Student: The target is an HTH hxlR-type domain-containing protein from Bacteroidota.

Target sequence: MSSEIKIGSSNMDNLQVLAEACDVNAVLGTIGLRWKMQILYCISKDVYQFSKLKKVFPTISDQILGKRISELQQERLITKIQIPETVPQQIKYEVTAKGKELLSIVLDLHFWSQKWTREE

Starting binder: PSFLEELADKLKDFIDNVGEDEASLLFLALFFASLSIEQYVKNNPNYDEDQVIKAYELLQDLNSAFDEYENEEDIVLDEEVKDKLRAIIAKYQ

Modelled complex:
Amino acid sequence: MSSEIKIGSSNMDNLQVLAEACDVNAVLGTIGLRWKMQILYCISKDVYQFSKLKKVFPTISDQILGKRISELQQERLITKIQIPETVPQQIKYEVTAKGKELLSIVLDLHFWSQKWTREE
Amino acid sequence: PSFLEELADKLKDFIDNVGEDEASLLFLALFFASLSIEQYVKNNPNYDEDQVIKAYELLQDLNSAFDEYENEEDIVLDEEVKDKLRAIIAKYQ
Repeated sequence: MSSEIKIGSSNMDNLQVLAEACDVNAVLGTIGLRWKMQILYCISKDVYQFSKLKKVFPTISDQILGKRISELQQERLITKIQIPETVPQQIKYEVTAKGKELLSIVLDLHFWSQKWTREE
Repeated sequence: PSFLEELADKLKDFIDNVGEDEASLLFLALFFASLSIEQYVKNNPNYDEDQVIKAYELLQDLNSAFDEYENEEDIVLDEEVKDKLRAIIAKYQ
């Protein structure tokens, strides 16, 4: 299977490139939803309760915050954990191994961009 | 130019060049911008607190410009939307 990309490539080569690009674009579309990466990053920095996230992002609606958390759970990027020995039972969110890998990739892209595209 | 001015200029350049169907790239760019603010603070112990506060406010204002959209897939970055974003950025330049 060829994955070669050329300006003026044939329609067959373009179809293969488009198929591979669609997989990556789906990931980018998922992580590029409003507030989503900021929420994931905050949870990774121990801002892991709904009420605390609302304080960090004072303009986010409860509906959007809840939706993003639900999506992150469905995608297995975070997990819900009951905080032990709390009354009433308190819940925290924790970034999964999958979520940590995603964050690492995105952070590396950010640092790579700063290293190679910064001009003075 | 100050850190805030440079950030605002880069965001304006991004908005000028982002495609109409690429709202997800915009929101990812806003996330990367937040990482840049954090790094600036870490690397500059004598940073101007007011500029950092305003930089975070700029990013939140840009995000909140889309609060009226019920579905994220309905967001189209046409020139009318881009003009709104440019007006937000201009408050910080």

All structures and binding outcomes here are computed by a model that scores the interface, and none is measured.

The first round makes N63T in the binder. What happens?

Tutor: N63, in helix 3, rests against target W35 and hydrogen bonds through its backbone to target R34. With threonine, the modelled interface improves, and this becomes the working design. T63 lies against both residues. Target R34 also changes partners, losing binder F66 and D67 while gaining contacts with Y69, E72 and I75. The compact, branched side chain may help settle that arginine against the binder's loop.

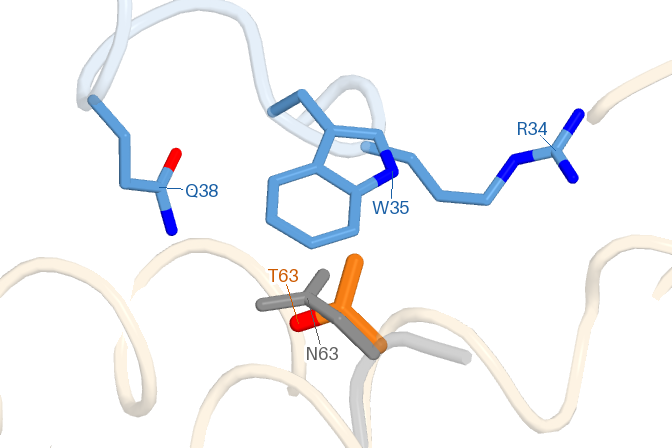
Binder mutation N63T beside target R34, W35 and Q38, with the old side chain gray, the new one orange and target residues blue. Only one of the repeated predictions is pictured each time, with dashes for its possible hydrogen bonds; the text follows the consensus of the predictions, so the two can differ.

Student: What about F27Q with F32Y?

Tutor: Both sit in helix 2, where F27 covers target G32, L33 and R34, and F32 meets target V106 and H110. The pair comes out far behind in the prediction. Q27 loses target L33, while Y32 keeps its neighbors and adds a hydrogen bond to the backbone of target V106. Lost nonpolar contact or the cost of burying a hydroxyl could be responsible.

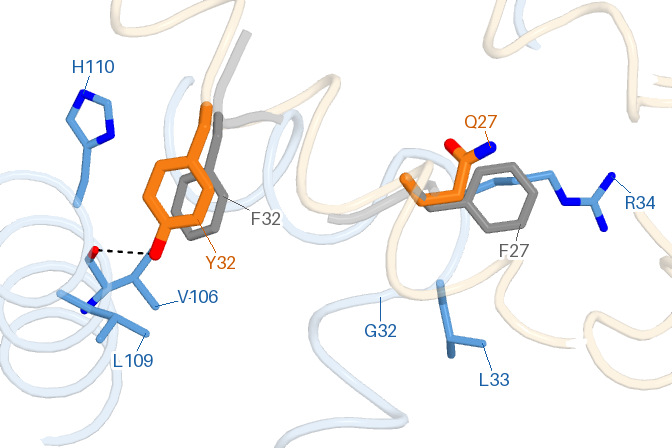
F27Q and F32Y with target G32, L33, R34, V106 and H110.

Student: Round three returns to position 63 with T63L. How does leucine fare?

Tutor: It replaces the threonine touching target R34 and W35, and is inferior by the score, so T63 stays. Leucine touches the same residues, which leaves the drop unexplained by contacts.

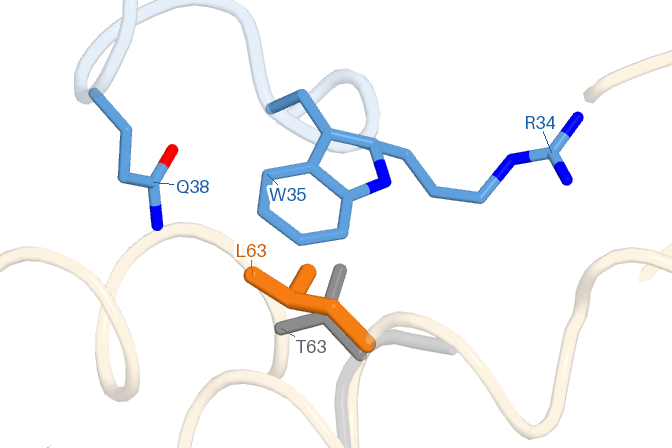
T63L beside target R34, W35 and Q38.

Student: And F27N, S36D, Q60W and E73D together?

Tutor: F27 lies over target G32 through R34, and S36 hydrogen bonds to target Q114. Q60, in helix 3, touches target W35 and F57 and bonds to the V56 backbone. E73, in the loop, has no lasting partner. This variant is more likely to bind, by the model, and all four mutations carry forward.

N27 keeps the old neighbors and bonds to the backbone of target G32. D36 bonds to both H110 and Q114 of the target. W60 spreads across target W35, Q38 and F57, with its backbone bonding to T59. A broad indole ring plausibly suits that aromatic patch, though no mutation can take the credit alone.

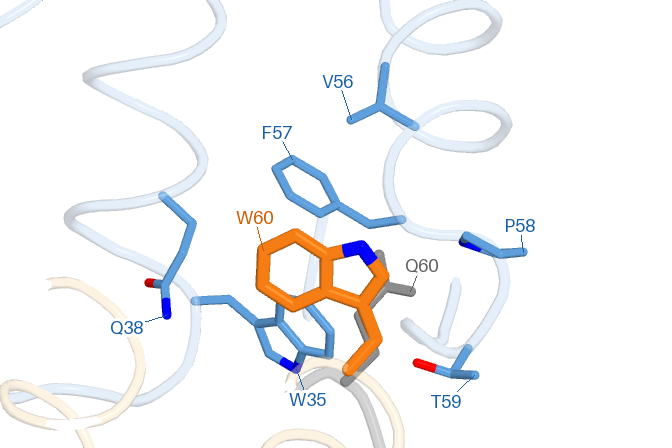
Q60W among target W35, Q38, V56, F57, P58 and T59.

Student: What follows from W60F and T63Q?

Tutor: W60 has the contacts just described, and T63 now touches only W35 on the target. The modelled interface deteriorates sharply. Both F60 and Q63 contact target W35, but position 60 loses target Q38, F57 and T59. The smaller ring probably cannot span the patch, although glutamine may contribute too.

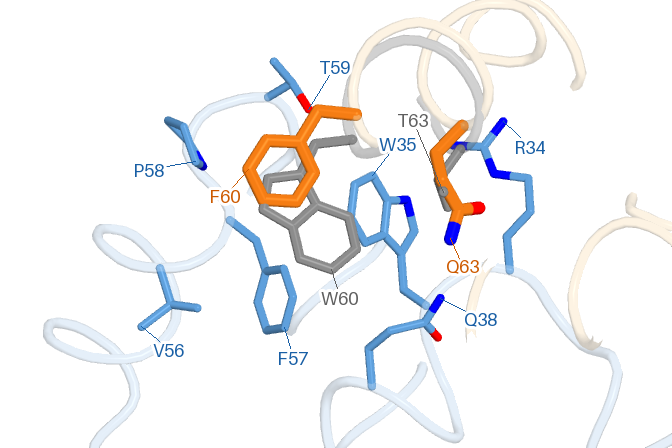
W60F and T63Q with target R34, W35, Q38, F57 and T59.

Student: Round six combines L30F, F31L, L35Y and E72D. Where do those sit?

Tutor: In helix 2, L30 grazes target Q38, F31 nestles among target M37, Q38, Y41, V106 and L107, and L35 meets target Y41, L107 and H110. In the loop, E72 touches target L33 and forms salt bridges with R34 and R68. The result is far inferior by the score. The model cannot place this binder reliably, so its contacts are unknown. Shrinking F31 while enlarging L35 may spoil the fit in a largely hydrophobic groove.

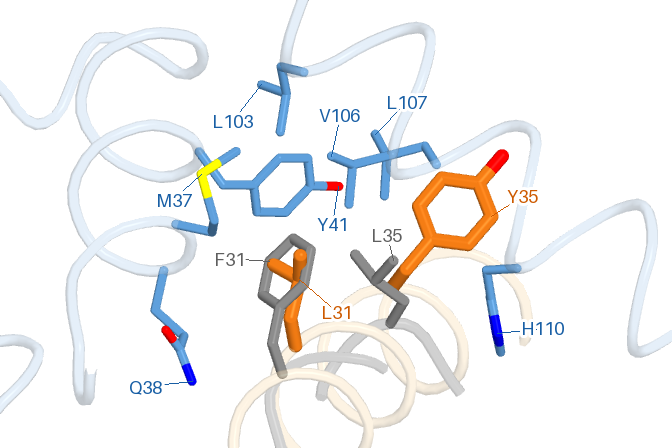
F31L and L35Y with target M37, Q38, Y41, V106, L107 and H110.

Student: How do F32H, D36Q, D67V and I75Y do?

Tutor: F32 leans on target V106 and H110, and D36 bonds to target H110 and Q114. D67 pairs with target R34 and touches I64, while I75 only brushes target R34. By the model, this variant is much less likely to bind, and no dependable arrangement emerges. A more polar ring at 32 and a lost charge at 67 are possible causes.

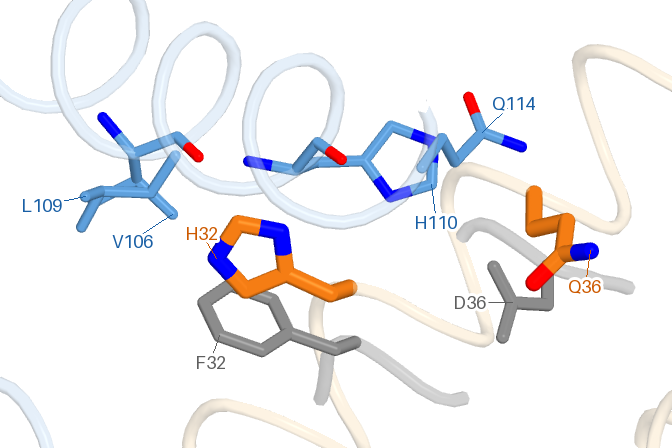
F32H and D36Q near target V106, L109, H110 and Q114.

Student: What does D36A with I75V do?

Tutor: It replaces the aspartate bonded to target H110 and Q114, and the isoleucine at the edge of target R34. The design comes out behind in the prediction. A36 hardly reaches those partners, and V75 has no persistent contact. Since I75 was marginal already, the missing hydrogen bonds at 36 seem the likelier cause.

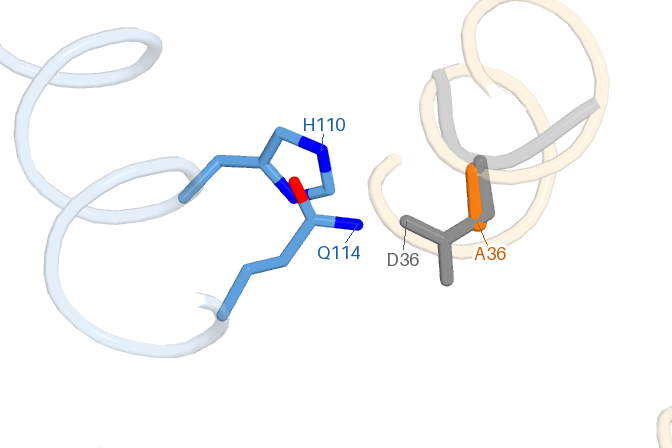
D36A beside target H110 and Q114.

Student: Round nine brings L35F and E38M. What is the result?

Tutor: L35 sits against target Y41, L107 and H110, and E38, a helical turn along, hydrogen bonds to that tyrosine. The modelled interface deteriorates, leaving the working design from round four in place. F35 loses target H110, and M38 touches target Y41 without the hydrogen bond. Either extra bulk at 35 or the loss of the carboxylate could account for it.

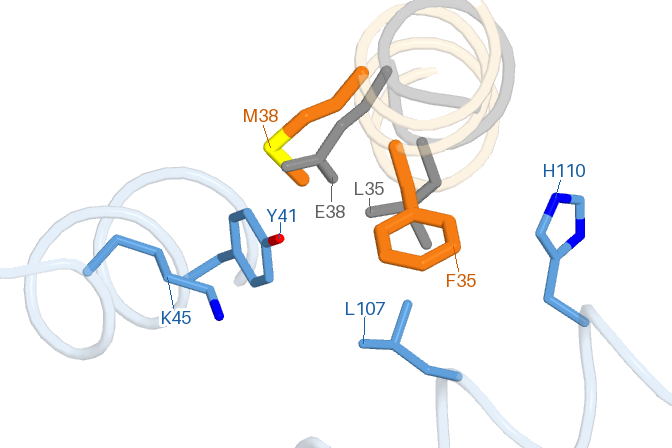
L35F and E38M with target Y41, K45, L107 and H110.

Student: And L35V with E72P?

Tutor: L35 still meets target Y41, L107 and H110. E72 touches target L33 and R34, bonds to the R34 backbone and pairs with the charges of R34 and R68. This combination comes out ahead in the prediction and becomes the working design.

V35 trades target H110 for F111, and P72 makes just a backbone hydrogen bond to target R34. Binder E38 gains a salt bridge to target K45, and D73 now pairs with target K67 and R68. Valine may seat helix 2 better, while proline may stiffen the loop as its neighbor takes over the charge pairing. Their effects cannot be separated here.

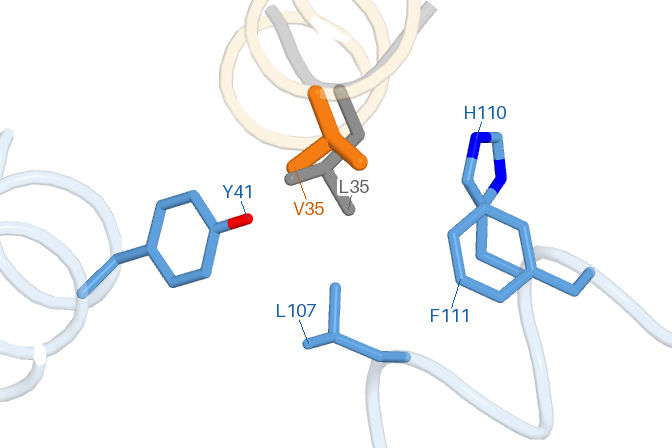
L35V among target Y41, L107, H110 and F111.

Student: What happens with S64N alone?

Tutor: S64, in helix 3, touches and hydrogen bonds to target T59. Asparagine makes the design less likely to bind, by the model. N64 adds a bond to the backbone of target T59, but binder W60 shifts toward target P58 and away from Q38, V56 and F57. The larger side chain seems to gain its bond at the tryptophan's expense.

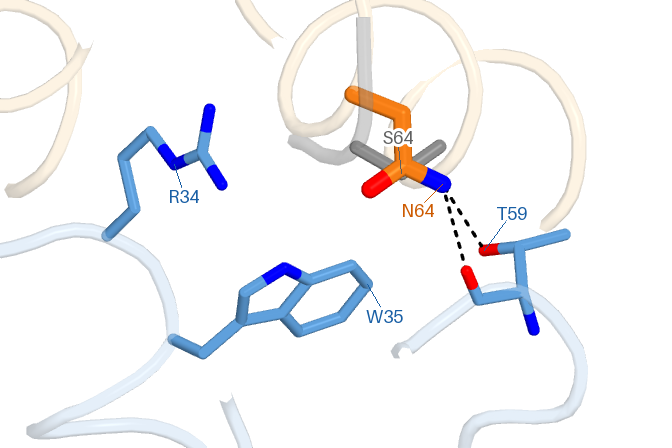
S64N beside target R34, W35 and T59.

Student: Round twelve restores two starting residues with T63N and D73E. How does that go?

Tutor: T63 touches target W35 and bonds through its backbone to R34. D73 touches target L33 and forms salt bridges with K67 and R68, despite the nearby negative charge of target E71. The variant falls far behind in the prediction. N63 keeps threonine's contacts, but E73 loses the salt bridges, and binder W60 slips off target W35, Q38 and V56. Glutamate's extra length may misplace the charge, and round one suggests that asparagine costs something too.

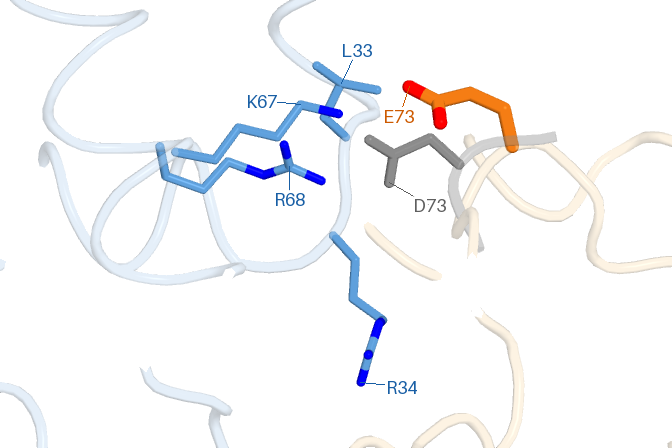
D73E with target L33, R34, K67 and R68.

Student: What about I53A, W60F, T63H and V76I?

Tutor: I53 and V76 have no regular target partners. W60 covers target W35, Q38, F57 and T59, and T63 engages target R34 and W35. By the score, the variant is greatly inferior. H63 retains those partners, but F60 reaches only target P58, and binder S64 loses its bond to target T59. As in round five, losing tryptophan is a likely cause, though it is not isolated.

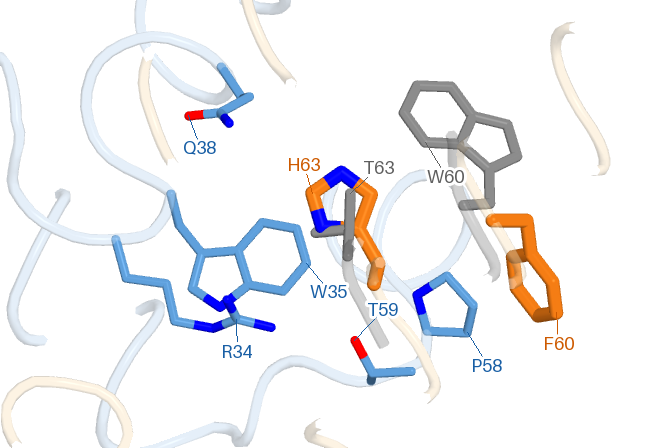
W60F and T63H near target R34, W35, Q38, P58 and T59, with the old binder laid onto the new pose.

Student: How does D36N with S64V turn out?

Tutor: Both old residues make hydrogen bonds, D36 to target H110 and Q114, and S64 to target T59. The modelled interface deteriorates severely. N36 preserves its bonds, whereas V64 leaves target T59 for W35, and binder W60 loses its bonds to target V56 and T59. That points toward valine, which is bulkier and lacks a hydroxyl, although the charge at 36 may also matter.

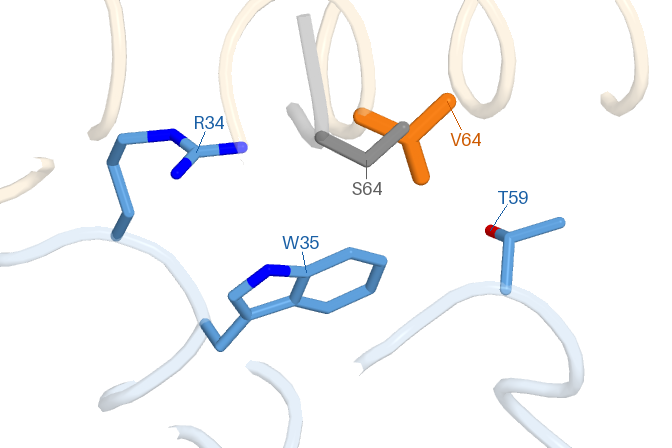
S64V beside target R34, W35 and T59.

Student: And D36H with P72Q?

Tutor: D36 links target H110 and Q114, and the P72 backbone bonds to target R34. The model rates this pair much less likely to bind. H36 bonds only to target Q114, while Q72 bonds to target R34 and touches I64. The lost histidine contact or a looser loop may matter, but the contacts do not readily explain so large a drop.

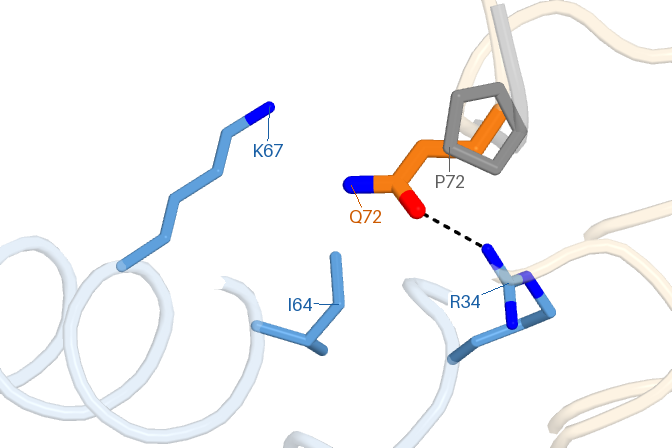
P72Q with target R34, I64 and K67.

Student: Round sixteen makes N27E, F31Q, P72I and D73E. What does the model give?

Tutor: N27 bonds to the backbone of target G32, and F31 sits among target M37, Q38, Y41 and L107. P72 engages target R34, and D73 pairs with target K67 and R68. The variant lands far behind in the prediction, with no trustworthy placement to read contacts from. Putting polar glutamine in the hydrophobic groove is one plausible cause among several.

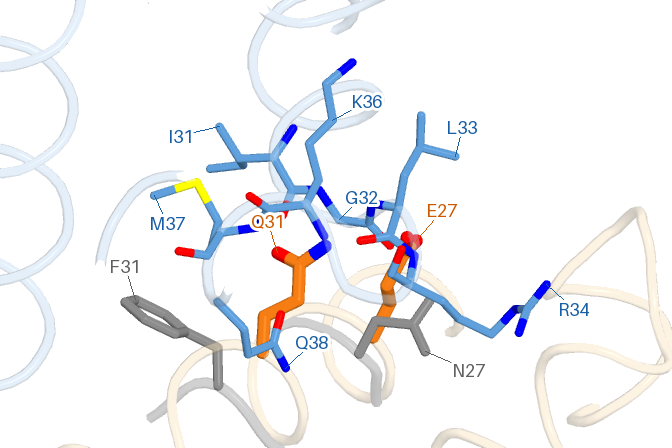
F31Q and N27E near target G32, L33, R34, M37 and Q38, with the variant laid onto the earlier design's pose.

Student: What about L30V, F31L, F32Y and D73I?

Tutor: L30 skims target Q38, F31 occupies the groove, F32 rests on target V106 and H110, and D73 pairs with target K67 and R68. This set is far inferior by the score, and the bound arrangement is uncertain. Losing both the ring at 31 and the charge at 73 may weaken separate parts of the modelled interface.

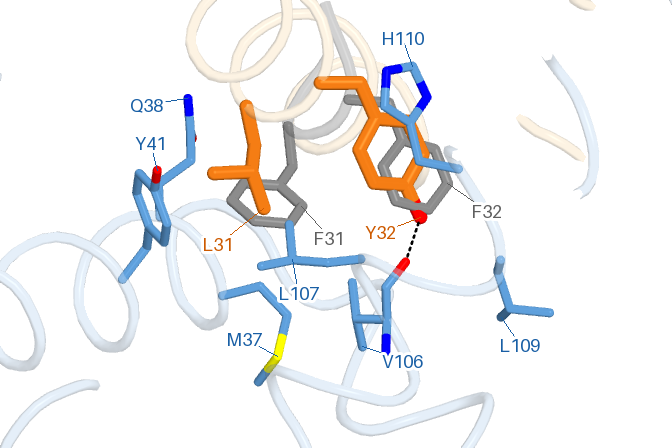
F31L and F32Y with target M37, Q38, Y41, V106, L107 and H110.

Student: Which design is best overall?

Tutor: The working design from round ten, carrying F27N, L35V, S36D, Q60W, N63T, E72P and E73D. It comes out far ahead of the start in the prediction, with a confidently modelled interface.

Its sequence: PSFLEELADKLKDFIDNVGEDEASLLNLALFFASVDIEQYVKNNPNYDEDQVIKAYELLWDLTSAFDEYENPDDIVLDEEVKDKLRAIIAKYQ

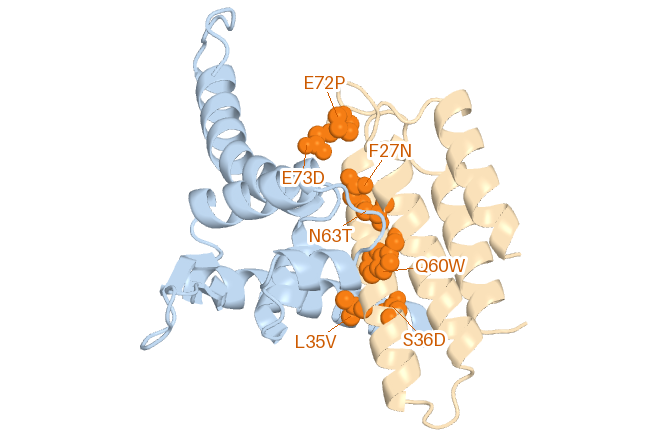
The whole final complex, with the target pale blue, the binder pale orange and side chains that differ from the start as orange spheres.

Student: So what does this target want from a binder?

Tutor: Along helix 2, the predictions favor phenylalanines at 31 and 32 and a small hydrophobic residue at 35, facing the groove around target Y41, V106 and L107. Polar residues border it: N27 at the backbone of target G32, D36 at target H110 and Q114, and E38 at target Y41 and K45.

On helix 3, they favor tryptophan at 60 across target W35 and F57, threonine at 63, and a small serine at 64 for target T59. In the loop, they favor proline at 72, with aspartate at 67 for target R34 and at 73 for target K67 and R68.

Only the preferences at 63 and 64 rest on single mutations. With that caution, the predictions argue against smaller side chains at 31 or 60, polar rings at 32, aromatic bulk at 35, replacing the aspartates, and enlarging 64, even when that adds a hydrogen bond.